# Antibody Fv variants against a Chromobacterium KH domain-containing protein

The binder, an antibody Fv, covers a surface of this Chromobacterium KH domain-containing protein made up of strands, their neighbouring loops and a stretch of helix. Aromatic and aliphatic side chains lie there among many acidic residues and a few basic ones. All structures and shifts in binding described here come from a computer model's assessment of predicted complexes, not from measurement.

Target sequence: MATTIAQEIHRLKMLSNQIESLIKKETGANIEWTFRGQGNERFTISGTPDDVNAAVAFSAKMNSLRLEEPIVYDEELDTSFAYLCK

Starting design: VH: QVQLVQSGAEVKKPGASVKVSCKGSGYTFRHYFMHWVRQAPGQRLEWIGEIDAYDGETKYNQKFKGRVTLTVDISASTAYMELSSLRSEDTAVYYCARRPPGPQGPLQIWGQGTLVTVSS VL: DVVMTQSPLSLPVTPGEPASISCRSSQSLVNSNGYTYLNWYLQKPGQSPQLLIYGASNRASGVPDRFSGSGSGTDFTLKISRVEAEDVGVYYCMQSLEYPFTFGQGTKVEIK

Predicted starting complex, target first:
């Protein structure tokens, strides 16, 4: 075991911040990127509907990621989220 | 409408275990995280952990590491929290709360709470 | 763990008057993506907590506009422009930037 659970959580948070900053730089979208799955092989993008649409389009084009299902909209928070995989 | 309904109050002896259920309705269960929070009498709210209903992945407050297990049954739209090796200081109201994924993903919908009393 | 500190811990109010609750975190709650991971909850007597404010300043669905949140970094404020009898209860701030998620001590608002 090369890393503790706390070290891995910190690493993934740092990587999420880098990805979020890249998407903001390239698209202007403000989103949250979350790693999912045992090998961190699945992802969630969340934010406003317009921001999520832009981030999903960027991720598909630049990183070859695919939606696992249609984008979900939460009307109470005016928030969309997308589930992506390779 | 979105609703979280928890199982009923429990009275336990020290050393026992308790399993609290939280059934979600009115939404697609696997799309949201389920969190667990407790409140001992006269104390602040205390976060126990979360489970991602999409794949069962969990994160726990280290304070409870080794004693708490979070699970989901997606087909029943139900989350469970099991707390083992109960002590009198575990007496509290235990809440489930749904969280959407997102940069500002708050604990937006809460269950009614389950009183767990641990007494000798 | 991120420590959340509220003041005051007890706030007796007269209906119709404004109220203000302070919350301070031991570290910045603003992420590099610009989001602020601070939430406010109200727990009315005998009830479960209910969400009032998320992202420091966004009102949750159904929350009256007399409630407003402000602040950035480590210092946050919840304001009630005109307190009503139904606003009594314990108010909590919570941070969701770092695990474990942590709450303030609570501020008990009551009619004097």
């Amino acid at each position: 075991m090369a890393t503790t659970i706390a070290q891995e959580i910190h690493r993934l948070k740092m990587l999420s911040n880098q990805i979020e900053s890249l998407i903001k730089k390239e698209t202007g979208a403000n989103i949250e990127w979350t790693f999912r799955g045992q090998g961190n092989e699945r992802f969630t993008i969340s934010g406003t509907p317009d921001d999520v649409n832009a981030a999903v389009a960027f991720s598909a084009k630049m990183n070859s990621l695919r939606l696992e299902e249609p984008i979900v909209y939460d009307e109470e928070l005016d928030t969309s989220f997308a589930y992506l995989c390779k | 409408q979105v609703q979280l309904v928890q199982s009923g109050a429990e009275v336990k002896k020290p050393g026992a275990s308790v399993k609290v259920s939280c059934k979600g309705s009115g939404y697609t269960f696997r799309h949201y995280f389920m969190h667990w929070v407790r409140q001992a009498p006269g104390q602040r709210l205390e976060w126990i952990g979360e489970i991602d209903a999409y794949d069962g992945e969990t994160k726990y407050n280290q304070k409870f590491k080794g004693r708490v297990t979070l699970t989901v049954d997606i087909s029943a739209s139900t989350a469970y929290m099991e707390l083992s090796s109960l002590r009198s200081e575990d007496t509290a109201v235990y809440y489930c709360a749904r969280r959407p994924p997102g940069p500002q993903g708050p604990l937006q919908i809460w269950g009614q709470g389950t009183l767990v009393t641990v007494s000798s | 763990d991120v420590v959340m500190t509220q003041s005051p811990l007890s706030l007796p109010v007269t209906p119709g008057e404004p109220a203000s609750i302070s919350c301070r975190s031991s570290q910045s709650l603003v992420n590099s993506n610009g989001y602020t991971y601070l939430n406010w909850y109200l727990q009315k007597p005998g009830q479960s907590p209910q969400l009032l404010i998320y992202g420091a300043s966004n009102r949750a669905s159904g929350v009256p506009d007399r409630f407003s949140g402000s602040g950035s970094g480590t210092d946050f404020t919840l304001k009630i422009s005109r307190v009503e009898a139904e606003d009594v209860g314990v108010y909590y701030c919570m941070q969701s930037l770092e695990y474990p998620f942590t709450f303030g001590q609570g501020t008990k608002v009551e009619i004097k």

Numbering is sequential along each chain. At the start, heavy-chain CDR-H1 meets target E69, D74, F81 and Y83, CDR-H2 gathers around target R36, and the CDR-H3 prolines rest against target E32, T44, L77 and F81. Light-chain CDR-L1 reaches target N17, E20 and E32. Each variant is built on, and compared with, the best design so far.

1. Heavy-chain D52Y with light-chain N33Y is predicted to be deleterious. In the starting design, heavy-chain D52 in CDR-H2 forms a salt bridge with target R36, and light-chain N33 in CDR-L1 hydrogen-bonds to target E20. The variant cannot be placed reliably, so its contacts are unknown. The lost charge or the added bulk could be responsible, and the starting design stays.

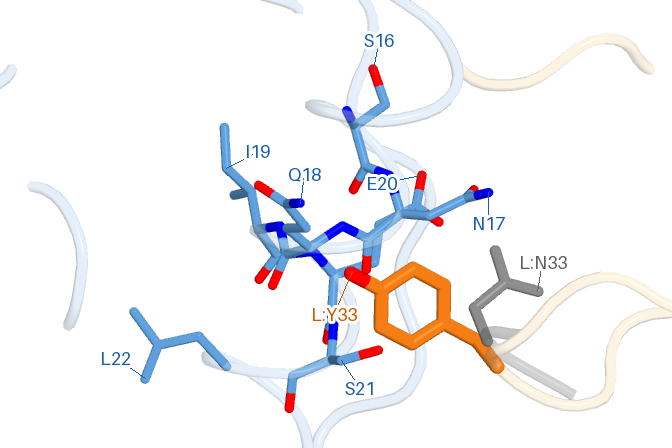
Light-chain N33Y near target N17, E20 and S21, with the variant laid onto the earlier design's pose, the old side chain gray, the new one orange and target residues blue. Only one of the repeated predictions is pictured each time, with dashes for its possible hydrogen bonds; some don't hold up in repeat predictions, and the text doesn't count them.

2. Light-chain S32H/Y54D is less likely to bind, by the model. Light-chain S32 in CDR-L1 only grazes target N17 and S21, whereas framework residue Y54 lies against target L77 and hydrogen-bonds to its backbone. No dependable complex emerges after the changes. A short, charged aspartate is plausibly a poor partner for leucine, though the histidine may also contribute.

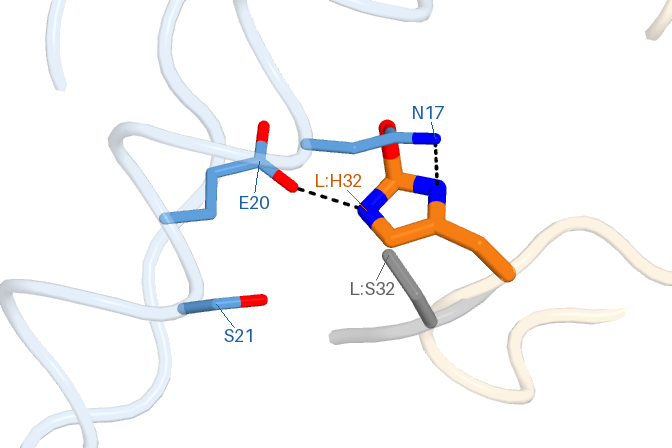
Light-chain S32H beside target N17, E20 and S21.

3. Light-chain Y35K is predicted to be neutral and is not kept. The CDR-L1 tyrosine has no persistent contact with the target, while lysine lies along target E32 and forms a salt bridge with it. The cost of drawing both charges out of water may cancel their attraction.

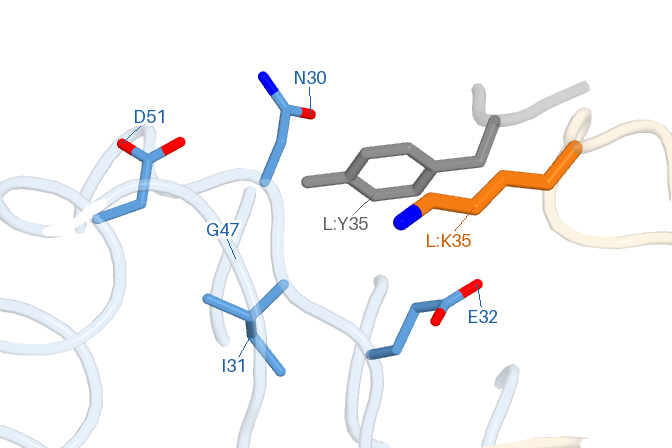
Light-chain Y35K with target N30, I31 and E32.

4. Light-chain Y35N is about as likely to bind as the starting design, by the model. Asparagine hydrogen-bonds to target E32, and the backbones of light-chain S61 and target E76 form a hydrogen bond, but light-chain Y37 loses its packing against target E32. These shifts may offset one another, and the starting design remains the best so far.

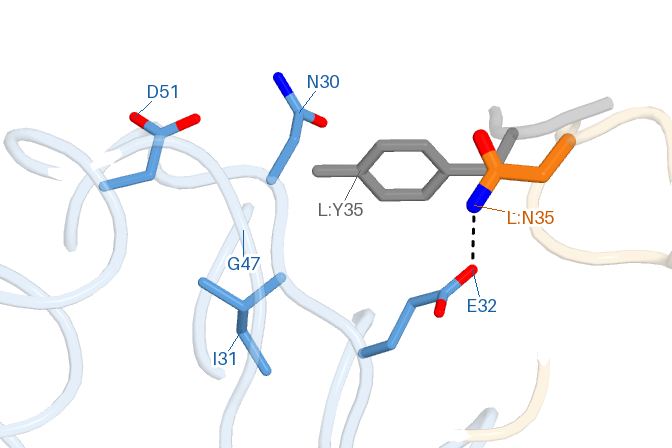
Light-chain Y35N with target N30, I31 and E32.

5. The prediction for heavy-chain F33Y/P101M is deleterious. Beforehand, heavy-chain F33 in CDR-H1 just brushes target R36, and P101 in CDR-H3 sits against target T44 and F81. The variant's placement is uncertain. Flexible methionine may loosen a loop shaped by proline, but that cannot be separated from the effect of the new tyrosine hydroxyl.

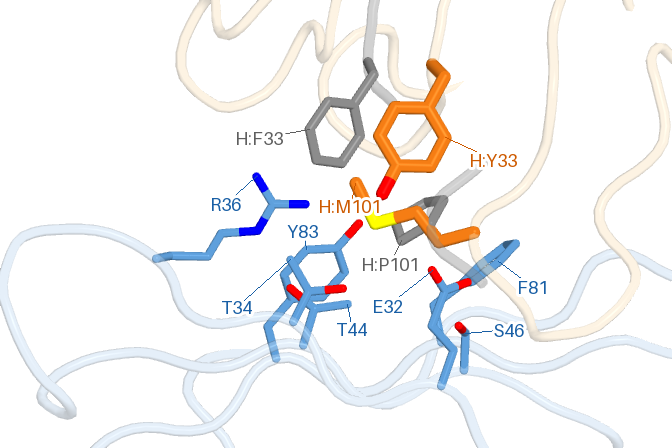
Heavy-chain F33Y/P101M near target R36, T44, F81 and Y83.

6. Heavy-chain D52Q/Y54E makes binding less likely, by the model. In the original CDR-H2, D52 pairs with target R36, while Y54 contacts target R36, R42 and Y83 and hydrogen-bonds to target E68. The model settles on no trustworthy arrangement for the variant. Losing the salt bridge and the ring, and bringing an acid near target E68, are all possible costs.

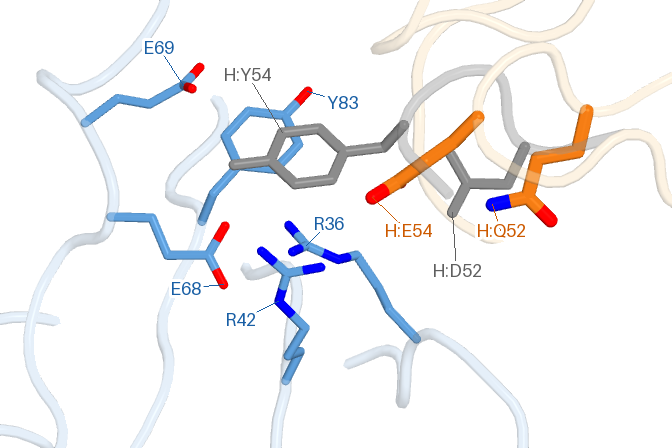
Heavy-chain D52Q/Y54E among target R36, R42, E68 and Y83.

7. Light-chain Y35F/S96G is predicted to be strongly beneficial. Where the CDR-L1 tyrosine has no lasting contact, phenylalanine settles against target N30, I31 and E32. Without a hydroxyl to keep hydrated, the ring may fit this junction of loop and strand more easily. Light-chain position 96 in CDR-L3 has no stable contact before or after, but glycine could alter the loop's shape, so neither change takes sole credit. Both are carried forward.

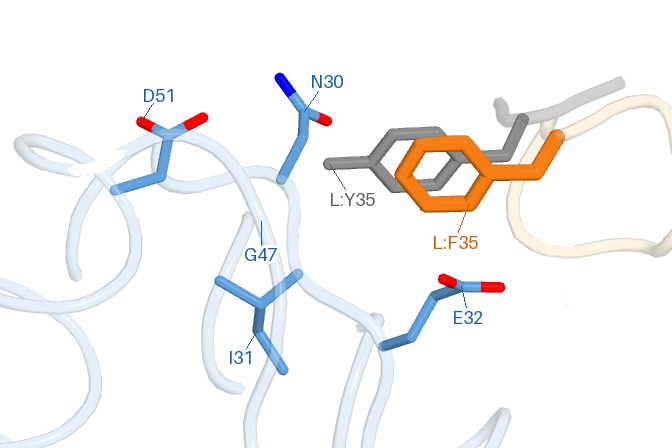
Light-chain Y35F with target N30, I31 and E32.

8. Heavy-chain Y32L with light-chain N31T is far less likely to bind, by the model. The CDR-H1 tyrosine hydrogen-bonds to target D74 and rests against it and target F81, contacts that leucine gives up. In CDR-L1, threonine touches target N17 without asparagine's hydrogen bond. The Fv also shifts: heavy-chain H31 loses its packing with target E69 and its backbone hydrogen bond to target Y83, and heavy-chain P101 leaves target T44. One or both original residues probably help position the binder.

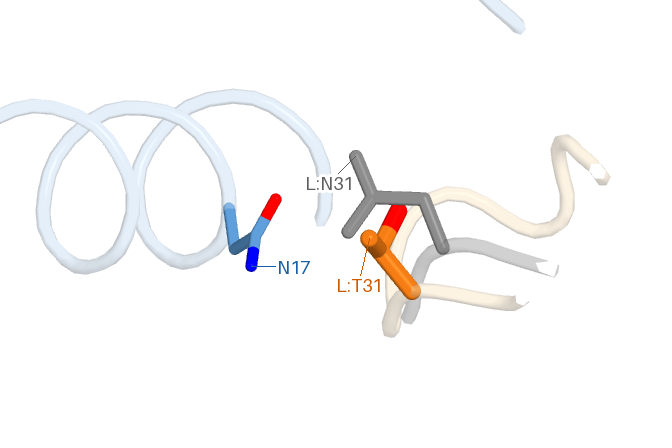
Light-chain N31T next to target N17.

9. Heavy-chain Q104Y is predicted to be beneficial and joins the best design so far. The CDR-H3 glutamine makes a backbone hydrogen bond to target E32, whereas tyrosine only skims target T79. Neighbouring heavy-chain P103 exchanges contact with target E32 for target G47. The tyrosine's own contacts do not explain the gain, which may come from how the loop sits.

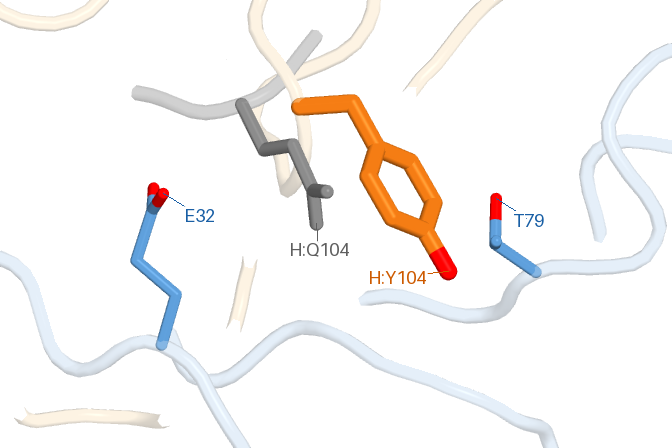
Heavy-chain Q104Y near target E32 and T79.

10. Light-chain N33H is predicted to be strongly deleterious. At this stage the CDR-L1 asparagine simply rests against target E20. Histidine keeps that contact, hydrogen-bonds to target E20, reaches target E32 and makes a backbone hydrogen bond to target N30. Light-chain N31 and S61 gain contacts with target E32 and E76, respectively, while light-chain Y37 loses its packing against target E32. The added contacts leave the outcome unexplained, although the larger side chain may crowd the loop.

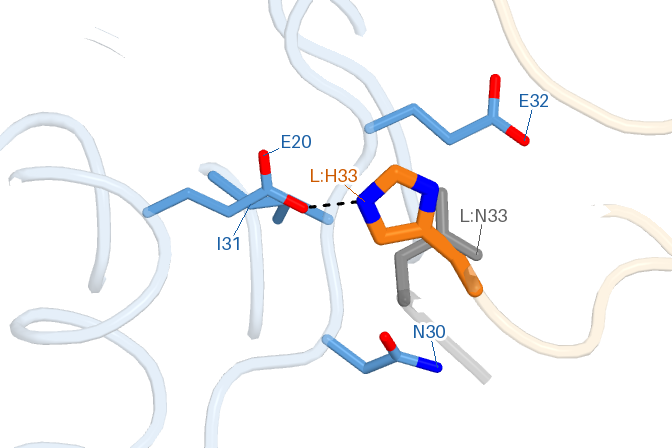
Light-chain N33H among target E20, N30, I31 and E32.

11. With heavy-chain P101L/P103H, binding is far less likely, by the model. In CDR-H3, leucine retains target T44 but trades target F81 for R36 and Y83. Histidine retains target S46, leaves target G47, touches target T79 and makes a backbone hydrogen bond to target E32. Despite some gains elsewhere, heavy-chain Y32 and Y54 lose their packing with target D74 and R36, respectively. The compact, rigid prolines may hold a shape better suited to the target's strands.

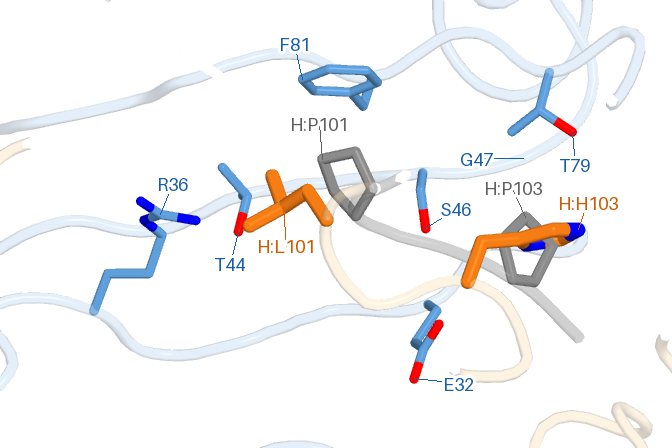
Heavy-chain P101L/P103H near target T44, S46, G47 and F81.

12. Heavy-chain P106A/Q108N is predicted to be deleterious. Both CDR-H3 positions keep their partners: alanine still touches target L77, and asparagine still hydrogen-bonds to target D74 while also meeting target E76. Heavy-chain D55 and P100 gain contacts too. Nothing in these contacts accounts for the decline, though losing proline's rigidity might.

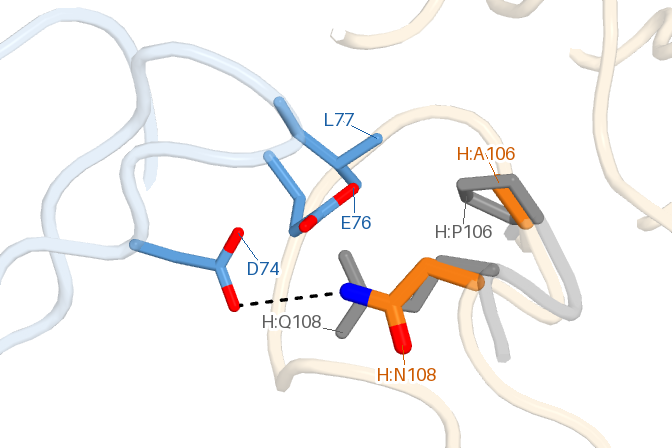
Heavy-chain P106A/Q108N beside target D74, E76 and L77.

13. Heavy-chain G56R with light-chain F101Y is more likely to bind, by the model, and both changes are kept. Neither position, in CDR-H2 and CDR-L3 respectively, engages the target consistently before or after. Loop support or long-range attraction between arginine and the acidic surface is conceivable, but the contacts reveal neither the cause nor which change matters.

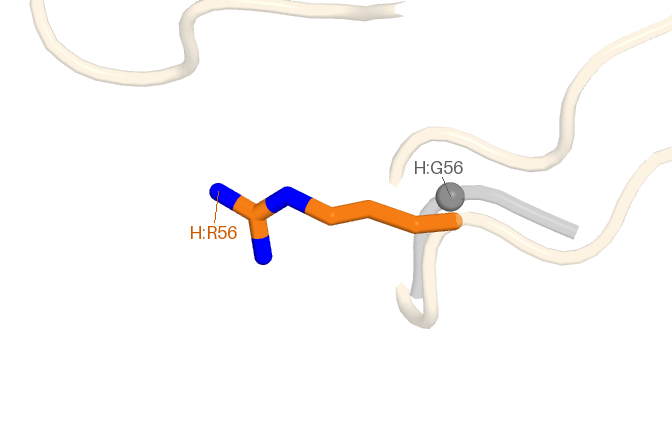
Heavy-chain G56R, with no target residue close enough to be drawn.

14. Light-chain N33R/F35T is predicted to be strongly deleterious. In CDR-L1, arginine lies against target E20 as asparagine does, forming no salt bridge. Threonine gives up phenylalanine's contacts with target N30 and I31 and scarcely reaches target E32. Packing also disappears between heavy-chain P103 and target G47, and between light-chain Y37 and target E32. Both the missing ring and the bulkier arginine may contribute.

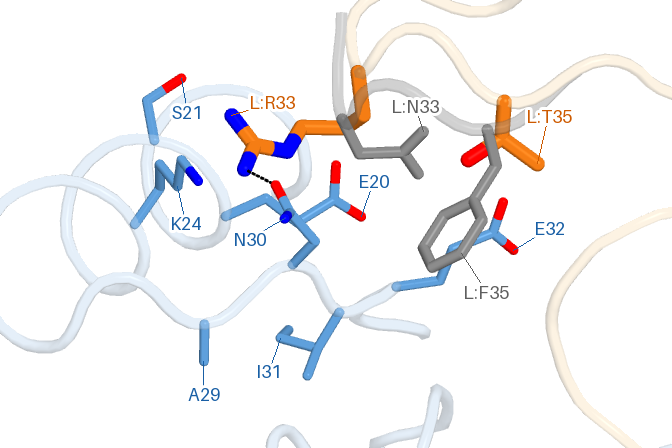
Light-chain N33R/F35T near target E20, N30, I31 and E32.

15. Heavy-chain P100N is less likely to bind, by the model. The CDR-H3 proline rests on target L77. Asparagine preserves this contact, touches target F81 and hydrogen-bonds to target D74 and T79. Meanwhile, heavy-chain Q108 replaces heavy-chain P106 against target L77. The new hydrogen bonds may not repay the cost of loosening the loop and placing an amide beside hydrophobic residues.

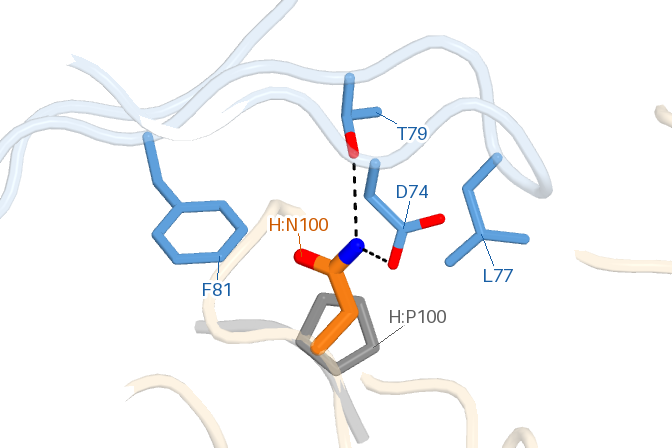
Heavy-chain P100N among target D74, L77, T79 and F81.

The best design overall is variant 13, which carries heavy-chain G56R/Q104Y and light-chain Y35F/S96G/F101Y. By the model, it is far more likely to bind than the starting design, and its interface is predicted with confidence.

Final design: VH: QVQLVQSGAEVKKPGASVKVSCKGSGYTFRHYFMHWVRQAPGQRLEWIGEIDAYDRETKYNQKFKGRVTLTVDISASTAYMELSSLRSEDTAVYYCARRPPGPYGPLQIWGQGTLVTVSS VL: DVVMTQSPLSLPVTPGEPASISCRSSQSLVNSNGFTYLNWYLQKPGQSPQLLIYGASNRASGVPDRFSGSGSGTDFTLKISRVEAEDVGVYYCMQGLEYPYTFGQGTKVEIK

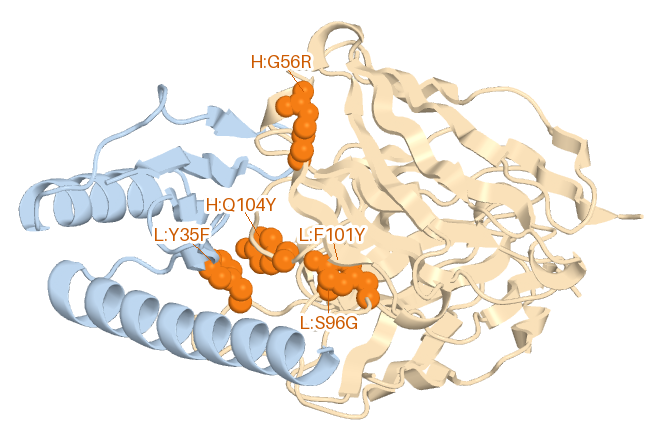
The whole final complex, with the target pale blue, the binder pale orange and side chains that differ from the start as orange spheres.

The predictions favor a binder that lays rings over the target's hydrophobic residues and matches the charges around them. Heavy-chain H31, Y32 and Y54 cover target F81 and Y83 while hydrogen-bonding to nearby acids. Basic heavy-chain R30 and R98 pair with target E69 and D74, and acidic heavy-chain D52 and D55 meet target R36. Prolines at heavy-chain 100, 101, 103 and 106 fit against the strands and target L77, with tyrosine preferred to glutamine at heavy-chain 104.

On the light chain, the favored design keeps a small N33 by target E20, Y37 on target E32 and Y54 on target L77. Light-chain F35, introduced together with G96, lies over target N30 and I31, whereas lysine or asparagine there brings no predicted gain. The predictions argue against enlarging light-chain N33, replacing the CDR-H3 prolines, or removing heavy-chain D52 or the contacting aromatic rings, though much of that evidence comes from paired changes. Against this target, they favor preserving fit and loop shape over simply adding polar contacts.